# Reading the interface between a minibinder and LiaR

The target is the transcriptional regulatory protein LiaR: MSDAPAPDIVIALEIDDPVLADRLATLLGGVAGLRLAVPGEQATAAIVARSKEAGAGGDFELTPRELDVLALLAEGASNKMIAQRLGISVHTAKFHVGSLLDKLDATGRTDAVAHAARRGVINL

The starting binder has 84 residues: MSEEEILKKLKEKADKAIESGKEQVLPIDDETKIFIDYYKGIVTIIAIFPKGLDIRMIMSVKKLREIIEKIAKLILAVYKFENQ

Backbone model:
């Protein structure tokens, strides 16, 4: 029986511009079934400005895709090569690289591999 | 475009991504596209809007089925926000 009411989508705003963030918050508050994450809450969705703002994941756990991306980063693969090898778009590959860097608190691709090794996520 | 149309297309593309294991692309218009990928039980949905906003979602297949109507609402809301 799937008779439980559908849960709200919890949304994080990863927006540097406070005017834009306020406008998006107002928008989302007017839509039934959507709500903003409270501080510290894990969100199902994020709205991100395509600036370099790093979203902080509250959880270090990498997804299966992120683990595969990390292995390719360790081999020196570009986003385009990652996309080709995984059968995904370059847009999706870039997203996983960005998500991975955020979770590892890394500033770049080489830094991410070193951080992952220090955290025991991969063996070097 | 309507919430109902987005929802129908999202369901079709999500089902195909899960069934085939191949990433699906749902174009909303020339400048707004949704990428849907499934891998080892996890669905990733990325919506890209022309004025620099992205929506990024990661969830289990079970969660997707629970909230997919609300995902359509979210995409439409941001779409209208960007096109106003």
């Amino acid at each position: 029986m799937s008779d439980a009411p559908a849960p709200d989508i919890v949304i994080a705003l990863e927006i540097d511009d406070p005017v834009l963030a306020d406008r998006l918050a107002t928008l989302l508050g007017g839509v039934a079934g959507l709500r903003l994450a409270v501080p510290g809450e894990q969100a199902t969705a994020a709205i991100v400005a395509r600036s370099k703002e790093a979203g902080a994941g509250g959880d270090f756990e990498l997804t299966p895709r992120e683990l595969d991306v990390l292995a390719l980063l360790a081999e020196g693969a570009s986003n385009k090569m990652i996309a080709q090898r995984l059968g995904i778009s370059v847009h999706t590959a870039k997203f996983h690289v960005g998500s991975l860097l955020d979770k590892l608190d890394a500033t770049g691709r080489t830094d991410a591999v070193a951080h992952a090794a220090r955290r025991g996520v991969i063996n070097l | 475009m309507s919430e109902e149309e987005i929802l129908k297309k999202l369901k079709e593309k999500a089902d195909k991504a899960i069934e085939s294991g191949k990433e699906q692309v749902l174009p909303i218009d020339d400048e707004t596209k949704i990428f849907i990928d499934y891998y080892k039980g996890i669905v990733t949905i990325i919506a890209i809007f022309p004025k620099g906003l992205d929506i990024r979602m990661i969830m289990s297949v079970k969660k997707l089925r629970e909230i997919i109507e609300k995902i359509a609402k979210l995409i439409l809301a941001v779409y209208k926000f960007e096109n106003q």

The binder's fourth strand pairs with the target's backbone from A46 to R50. Its second helix covers a largely hydrophobic target surface including I9, I11, L24, L27 and L34, while its sheet and loops reach target R65, H91 and F95.

All structures and outcomes here are model predictions, untested by experiment. Each round makes mutations in the template, the best binder so far. Residues belong to the binder unless assigned to the target.

## Round 1

How does the D37E, R56Q, L74I, F81Y variant bind compared with the template?

It is predicted to bind more weakly. E37 keeps the salt bridge to target R65, Q56 keeps its strand pairing, and I74 and Y81 retain their hydrophobic partners. I46 leaves target T92 and contacts near target P7 thin, but no single cause stands out. The template stays.

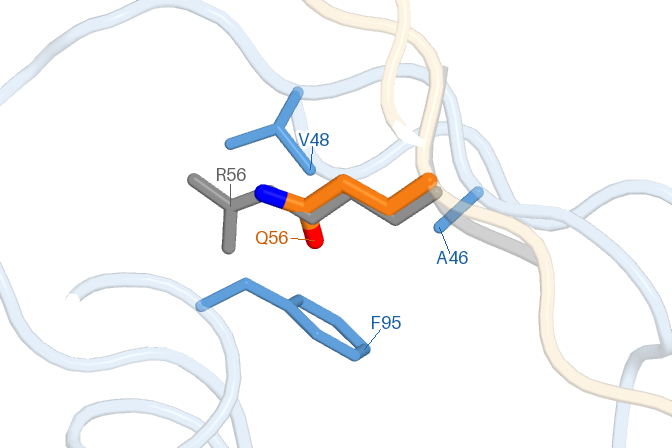
R56Q beside target A46, V48 and F95, with the old side chain gray, the new one orange and target residues blue. The close-ups each come from a single predicted structure, whose polar contacts are dashed; the description keeps to bonds found in a majority of the models.

## Round 2

Is the A77F, F81V variant likely to gain or lose affinity?

Probably neither, by prediction. On the second helix, F77 extends beyond target L27 to L24, L28 and V31, while the smaller V81 keeps only target L24. Added and removed bulk may cancel, and neither mutation is kept.

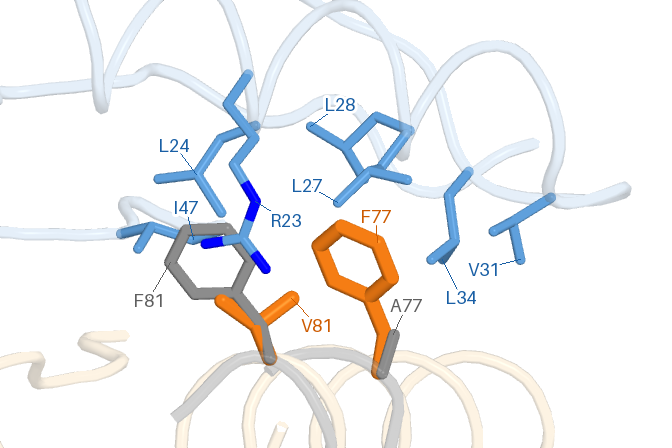
A77F and F81V with target L24, L27, L28 and V31.

## Round 3

Do E23D and I48V make the association less stable?

No, predicted stability is about the same. The shorter loop residue D23 still hydrogen-bonds to target S89 and T92. V48 loses target H91, apparently at little net cost. The template is unchanged.

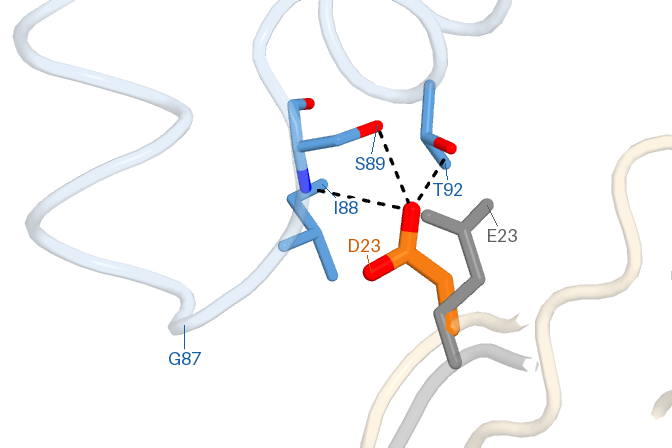
E23D near target I88, S89 and T92.

## Round 4

What do D54W and E66Y do to the interaction?

Nothing notable is predicted, so both are dropped. W54 exchanges a salt bridge with target R50 for contact with target V48 and F95, perhaps an even trade, and keeps its backbone pairing. Position 66 only grazes the target either way.

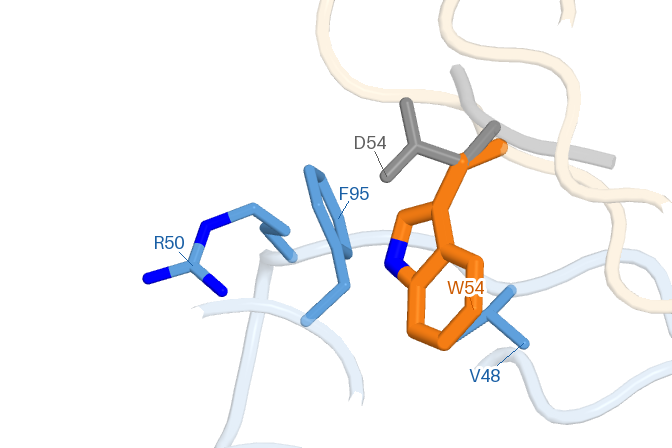
D54W among target V48, R50 and F95.

## Round 5

How does the Y39L, Q84M variant compare with the template?

It is modelled to bind just as the template does. On the second strand, L39 still meets target P64 and R65 but lacks tyrosine's hydroxyl for bonding to target D68, suggesting that bond is dispensable. Position 84 remains peripheral. Neither is kept.

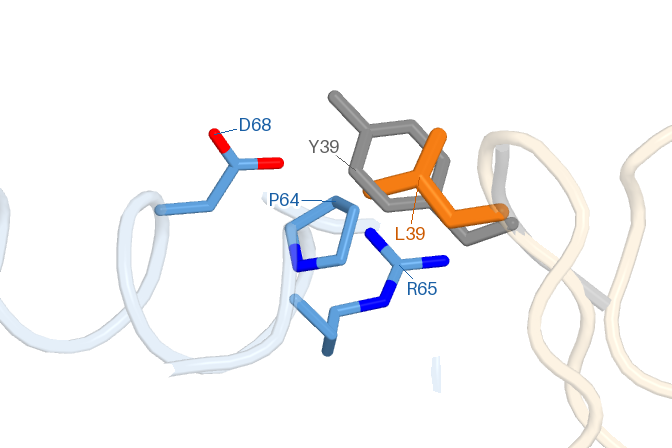
Y39L beside target P64, R65 and D68.

## Round 6

Are G52A and I58Y likely to raise or lower affinity?

Predicted affinity holds, and the template stays. A52 preserves the backbone bond to target R50. Further along the strand, Y58 leaves target F95 to touch target T63 and hydrogen-bond to target K103, with no net benefit.

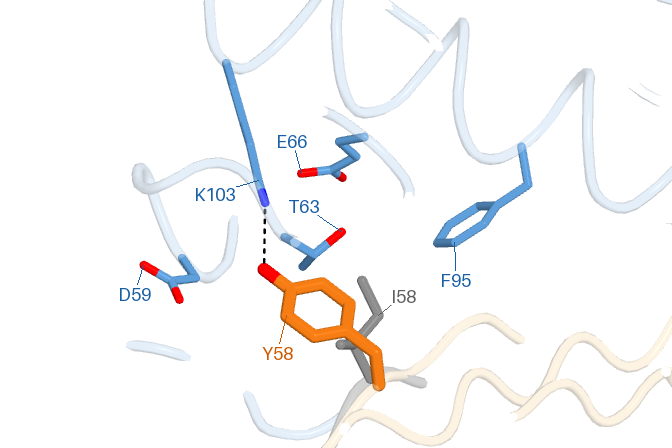
I58Y with target T63, F95 and K103.

## Round 7

Do T44I, I46L, L53F and F81Y destabilize the complex?

Yes, the predicted association becomes less stable, and the set is discarded. I44 and L46 keep their partners around target F95, and F53 adds target L20 and I47. However, Y81 loses target R23, I67 loses target P7, and I71 loses target I9. The added bulk may unseat the helix, though no mutation is isolated.

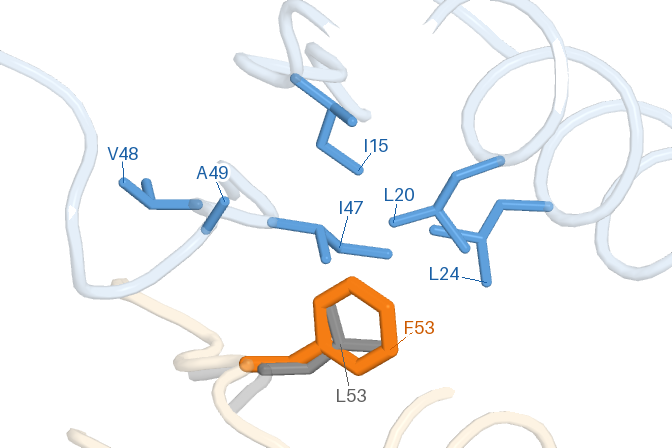
L53F among target L20, L24 and I47.

## Round 8

What do M59G and F81Y do to the interaction?

It is expected to hold. G59 gives up only a glancing contact, and Y81 covers the same target residues as phenylalanine: L20, R23, L24 and L27. Tyrosine therefore seems an unlikely sole cause of the earlier losses. Neither mutation carries forward.

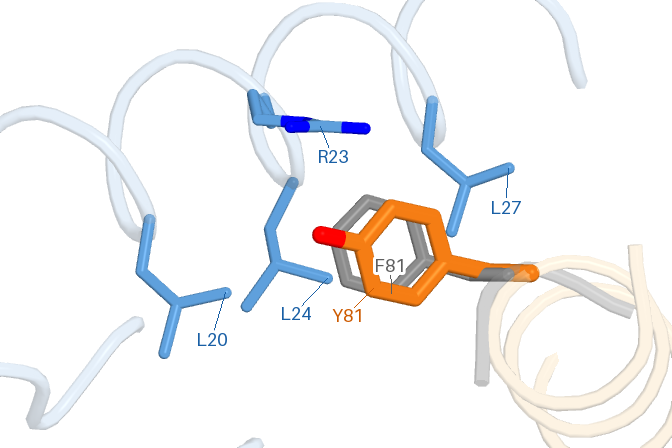
F81Y against target L20, R23, L24 and L27.

## Round 9

How does the P27V, K70E variant bind relative to the template?

Predicted binding is about equal, so the template stays. Position 27 has no lasting target contact. E70 loses lysine's salt bridge to target D8 and its bonds to the nearby backbone, yet still touches target I9 and G33. A positive charge appears optional here.

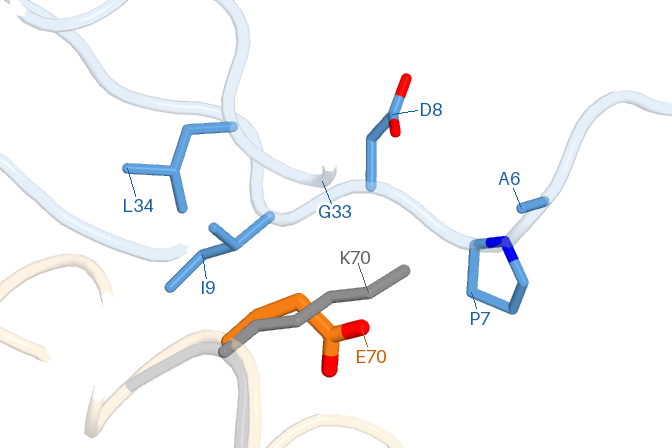
K70E near target P7, D8, I9 and G33.

## Round 10

Is the I67L, F81V variant likely to gain or lose affinity?

The prediction is neither, and both are dropped. L67 still meets target P7 and I9. V81 again keeps only target L24, but L53 reaches target L20 and V78 reaches target I47, so neighbors may compensate.

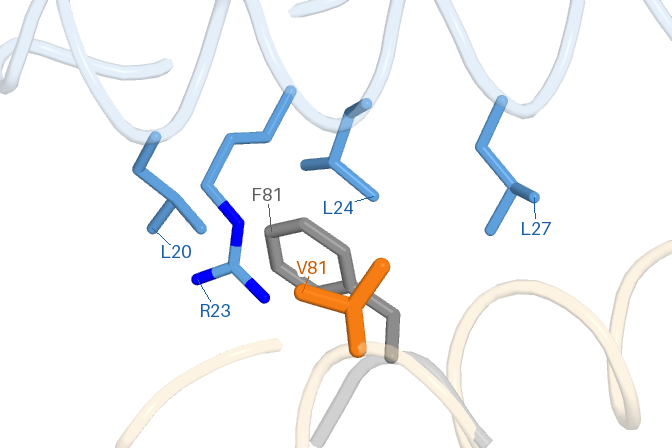
F81V beside target L20, R23, L24 and L27.

## Round 11

Do G52N, D54E, I67L and F81Y make the association less stable?

No, computed stability is much the same. N52 adds contact with target A49 and a bond to the target's R50 backbone, while E54 loses the salt bridge to that arginine. L67 and Y81 keep most of their contacts. The template is unchanged.

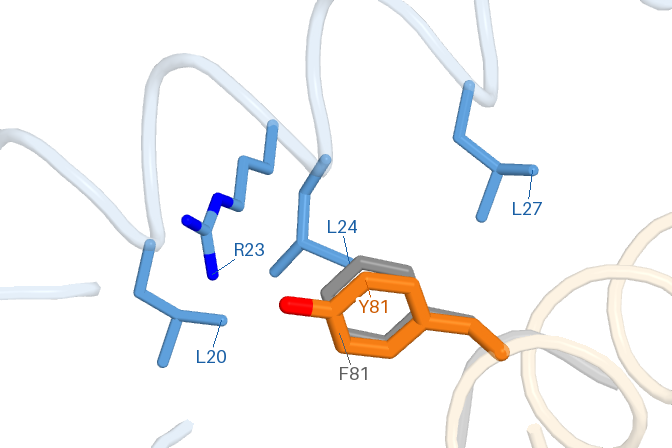
F81Y with target L20, R23, L24 and L27.

## Round 12

What do K40R and T44H do to the interaction?

The modelled interaction holds. R40 touches target P64 as lysine does. On the third strand, H44 trades target F95 for target E66 and a hydrogen bond to target T63, suggesting that polar contacts serve about as well. Neither is kept.

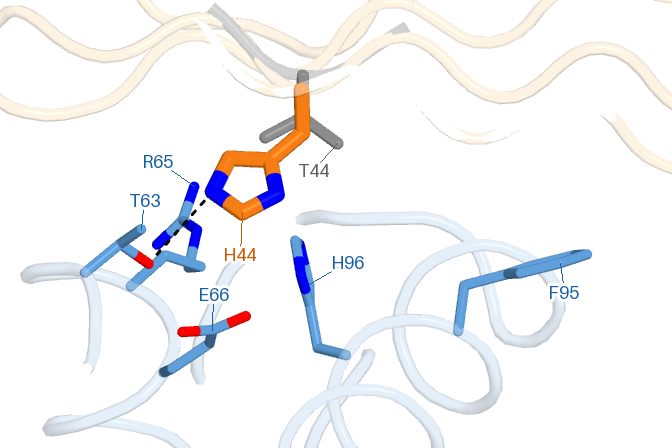
T44H among target T63, E66, F95 and H96.

## Round 13

How does the P50S, R56H, I58R, K70N variant compare with the template?

It is predicted to bind more tightly and becomes the template. R58 retains isoleucine's contact with target F95 and adds a salt bridge to target E66 and a hydrogen bond to target S99, despite the like charge of target K103 nearby. H56 preserves arginine's contacts, N70 loses target D8 but still bonds to the target's P7 backbone, and S50 makes no lasting contact. R58 is a plausible contributor, but the credit cannot be divided.

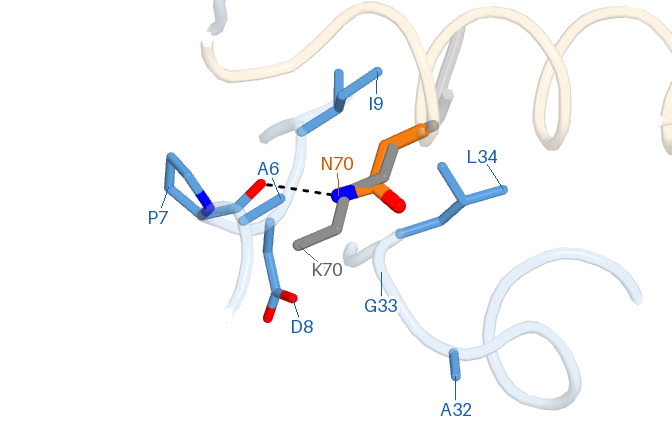
K70N near target P7, D8, I9 and G33.

## Round 14

Are Y39E, M57L, R58K and F81K likely to raise or lower affinity?

Predicted affinity holds, although the binder shifts position. E39 leaves the target's P64 patch, and K58 exchanges arginine's side-chain contacts for backbone pairing with target T44. L57 keeps target A45, and K81 keeps target L24 and L27, probably through its hydrocarbon stem. The contacts do not explain why these losses are tolerated. The template stays.

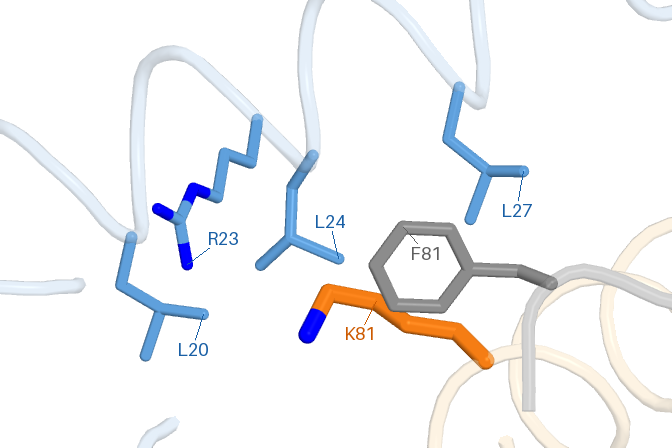
F81K beside target L20, R23, L24 and L27.

## Round 15

Do H56I, R58K, N70E and L74I destabilize the complex?

Yes, the predicted association is far less stable, and all are discarded. I56 keeps its contacts and I74 adds target I9. K58 retains target E66 and S99 but loses F95, while E70 loses the bond to the target's P7 backbone.

K58 and E70 each appear in earlier neutral variants. This round and round 1 both combine L74I with a mutation at 56, making those changes suspects, possibly because isoleucine's branching suits a helix less well than leucine's. The contacts alone do not explain so large a drop.

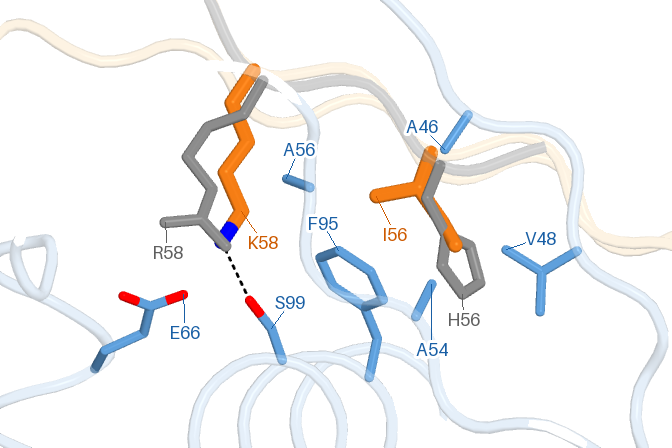
R58K and H56I with target A46, V48, E66, F95 and S99.

## Round 16

What do T44I and D54E do to the interaction?

They are predicted to tighten it, and both join the template. I44 keeps target F95 but releases H96. E54 loses the salt bridge to target R50 while keeping its pairing with target V48. R58 leaves target F95 and gains a backbone bond to target T44, so longer strand pairing may help. Neither mutation brings a gain in its earlier combination, suggesting that context matters.

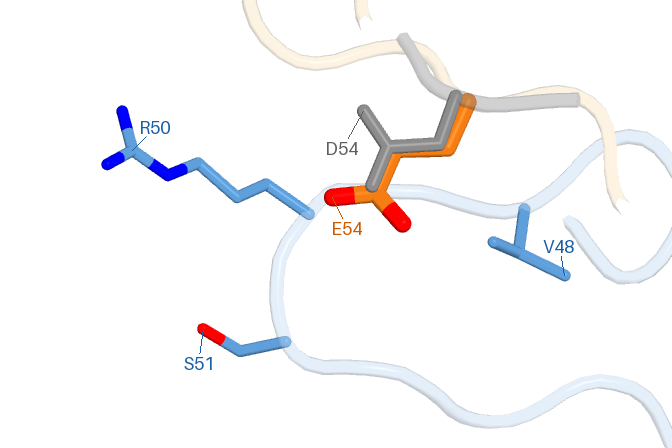
D54E beside target V48 and R50.

## Round 17

How does the Y39R, I48F variant bind compared with the template?

It is predicted to bind more tightly and becomes the template. R39 gives up tyrosine's contacts with target P64, R65 and D68. Where I48 only brushes target H91, F48 rests against target H96. The binder shifts, so the gain may reflect a better overall fit rather than either side chain alone.

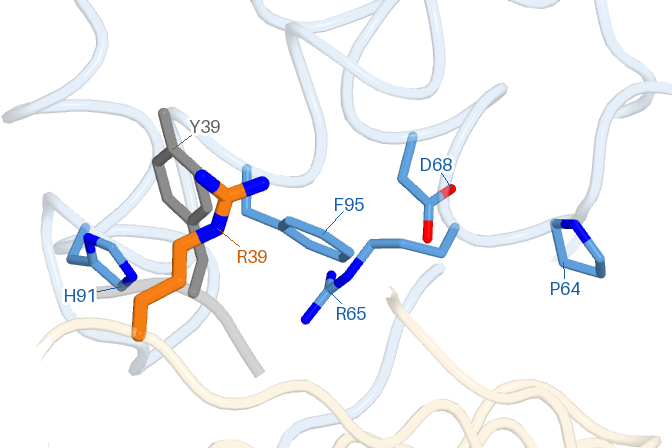
Y39R with target P64, R65, D68, H91 and F95.

## What this target wants

The best design carries Y39R, T44I, I48F, P50S, D54E, R56H, I58R and K70N. It is predicted to bind far better than the start, with a confidently modelled interface.

Its sequence is: MSEEEILKKLKEKADKAIESGKEQVLPIDDETKIFIDYRKGIVIIIAFFSKGLEIHMRMSVKKLREIIENIAKLILAVYKFENQ

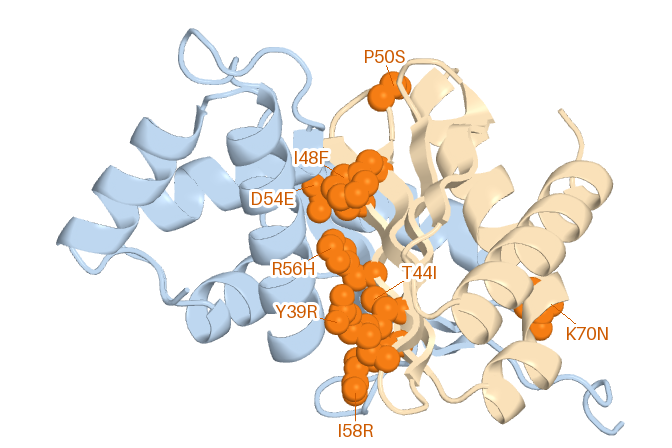
The final complex, with the target pale blue, the binder pale orange and side chains that differ from the start as orange spheres.

The predictions favor a paired strand beside a hydrophobic helix face. Binder positions 52, 54 and 56 bond to target R50, V48 and A46 through the backbone, which persists with varied side chains. Nonpolar L53 and M57 flank these bonds. On the helix, I67, I71 and L74 supply aliphatic contacts with target I9, I11 and L34, and neutral N70 bonds to the target's P7 backbone. F81 covers target L20 to L27, although this position tolerates substitution.

In the final pose, aromatic F48 meets target H96, F35 meets target T63, and E23 and D37 lie against target F95. I44 and R58 arrive with predicted gains but have no clear contacts in that pose, and the original salt bridges to target D8, R50 and R65 appear dispensable.

The predictions argue against combining L74I with a change at 56, or making round 7's mutations together, though neither loss is traced to one residue. They favor keeping the strand paired and the helix seated over simply adding contacts.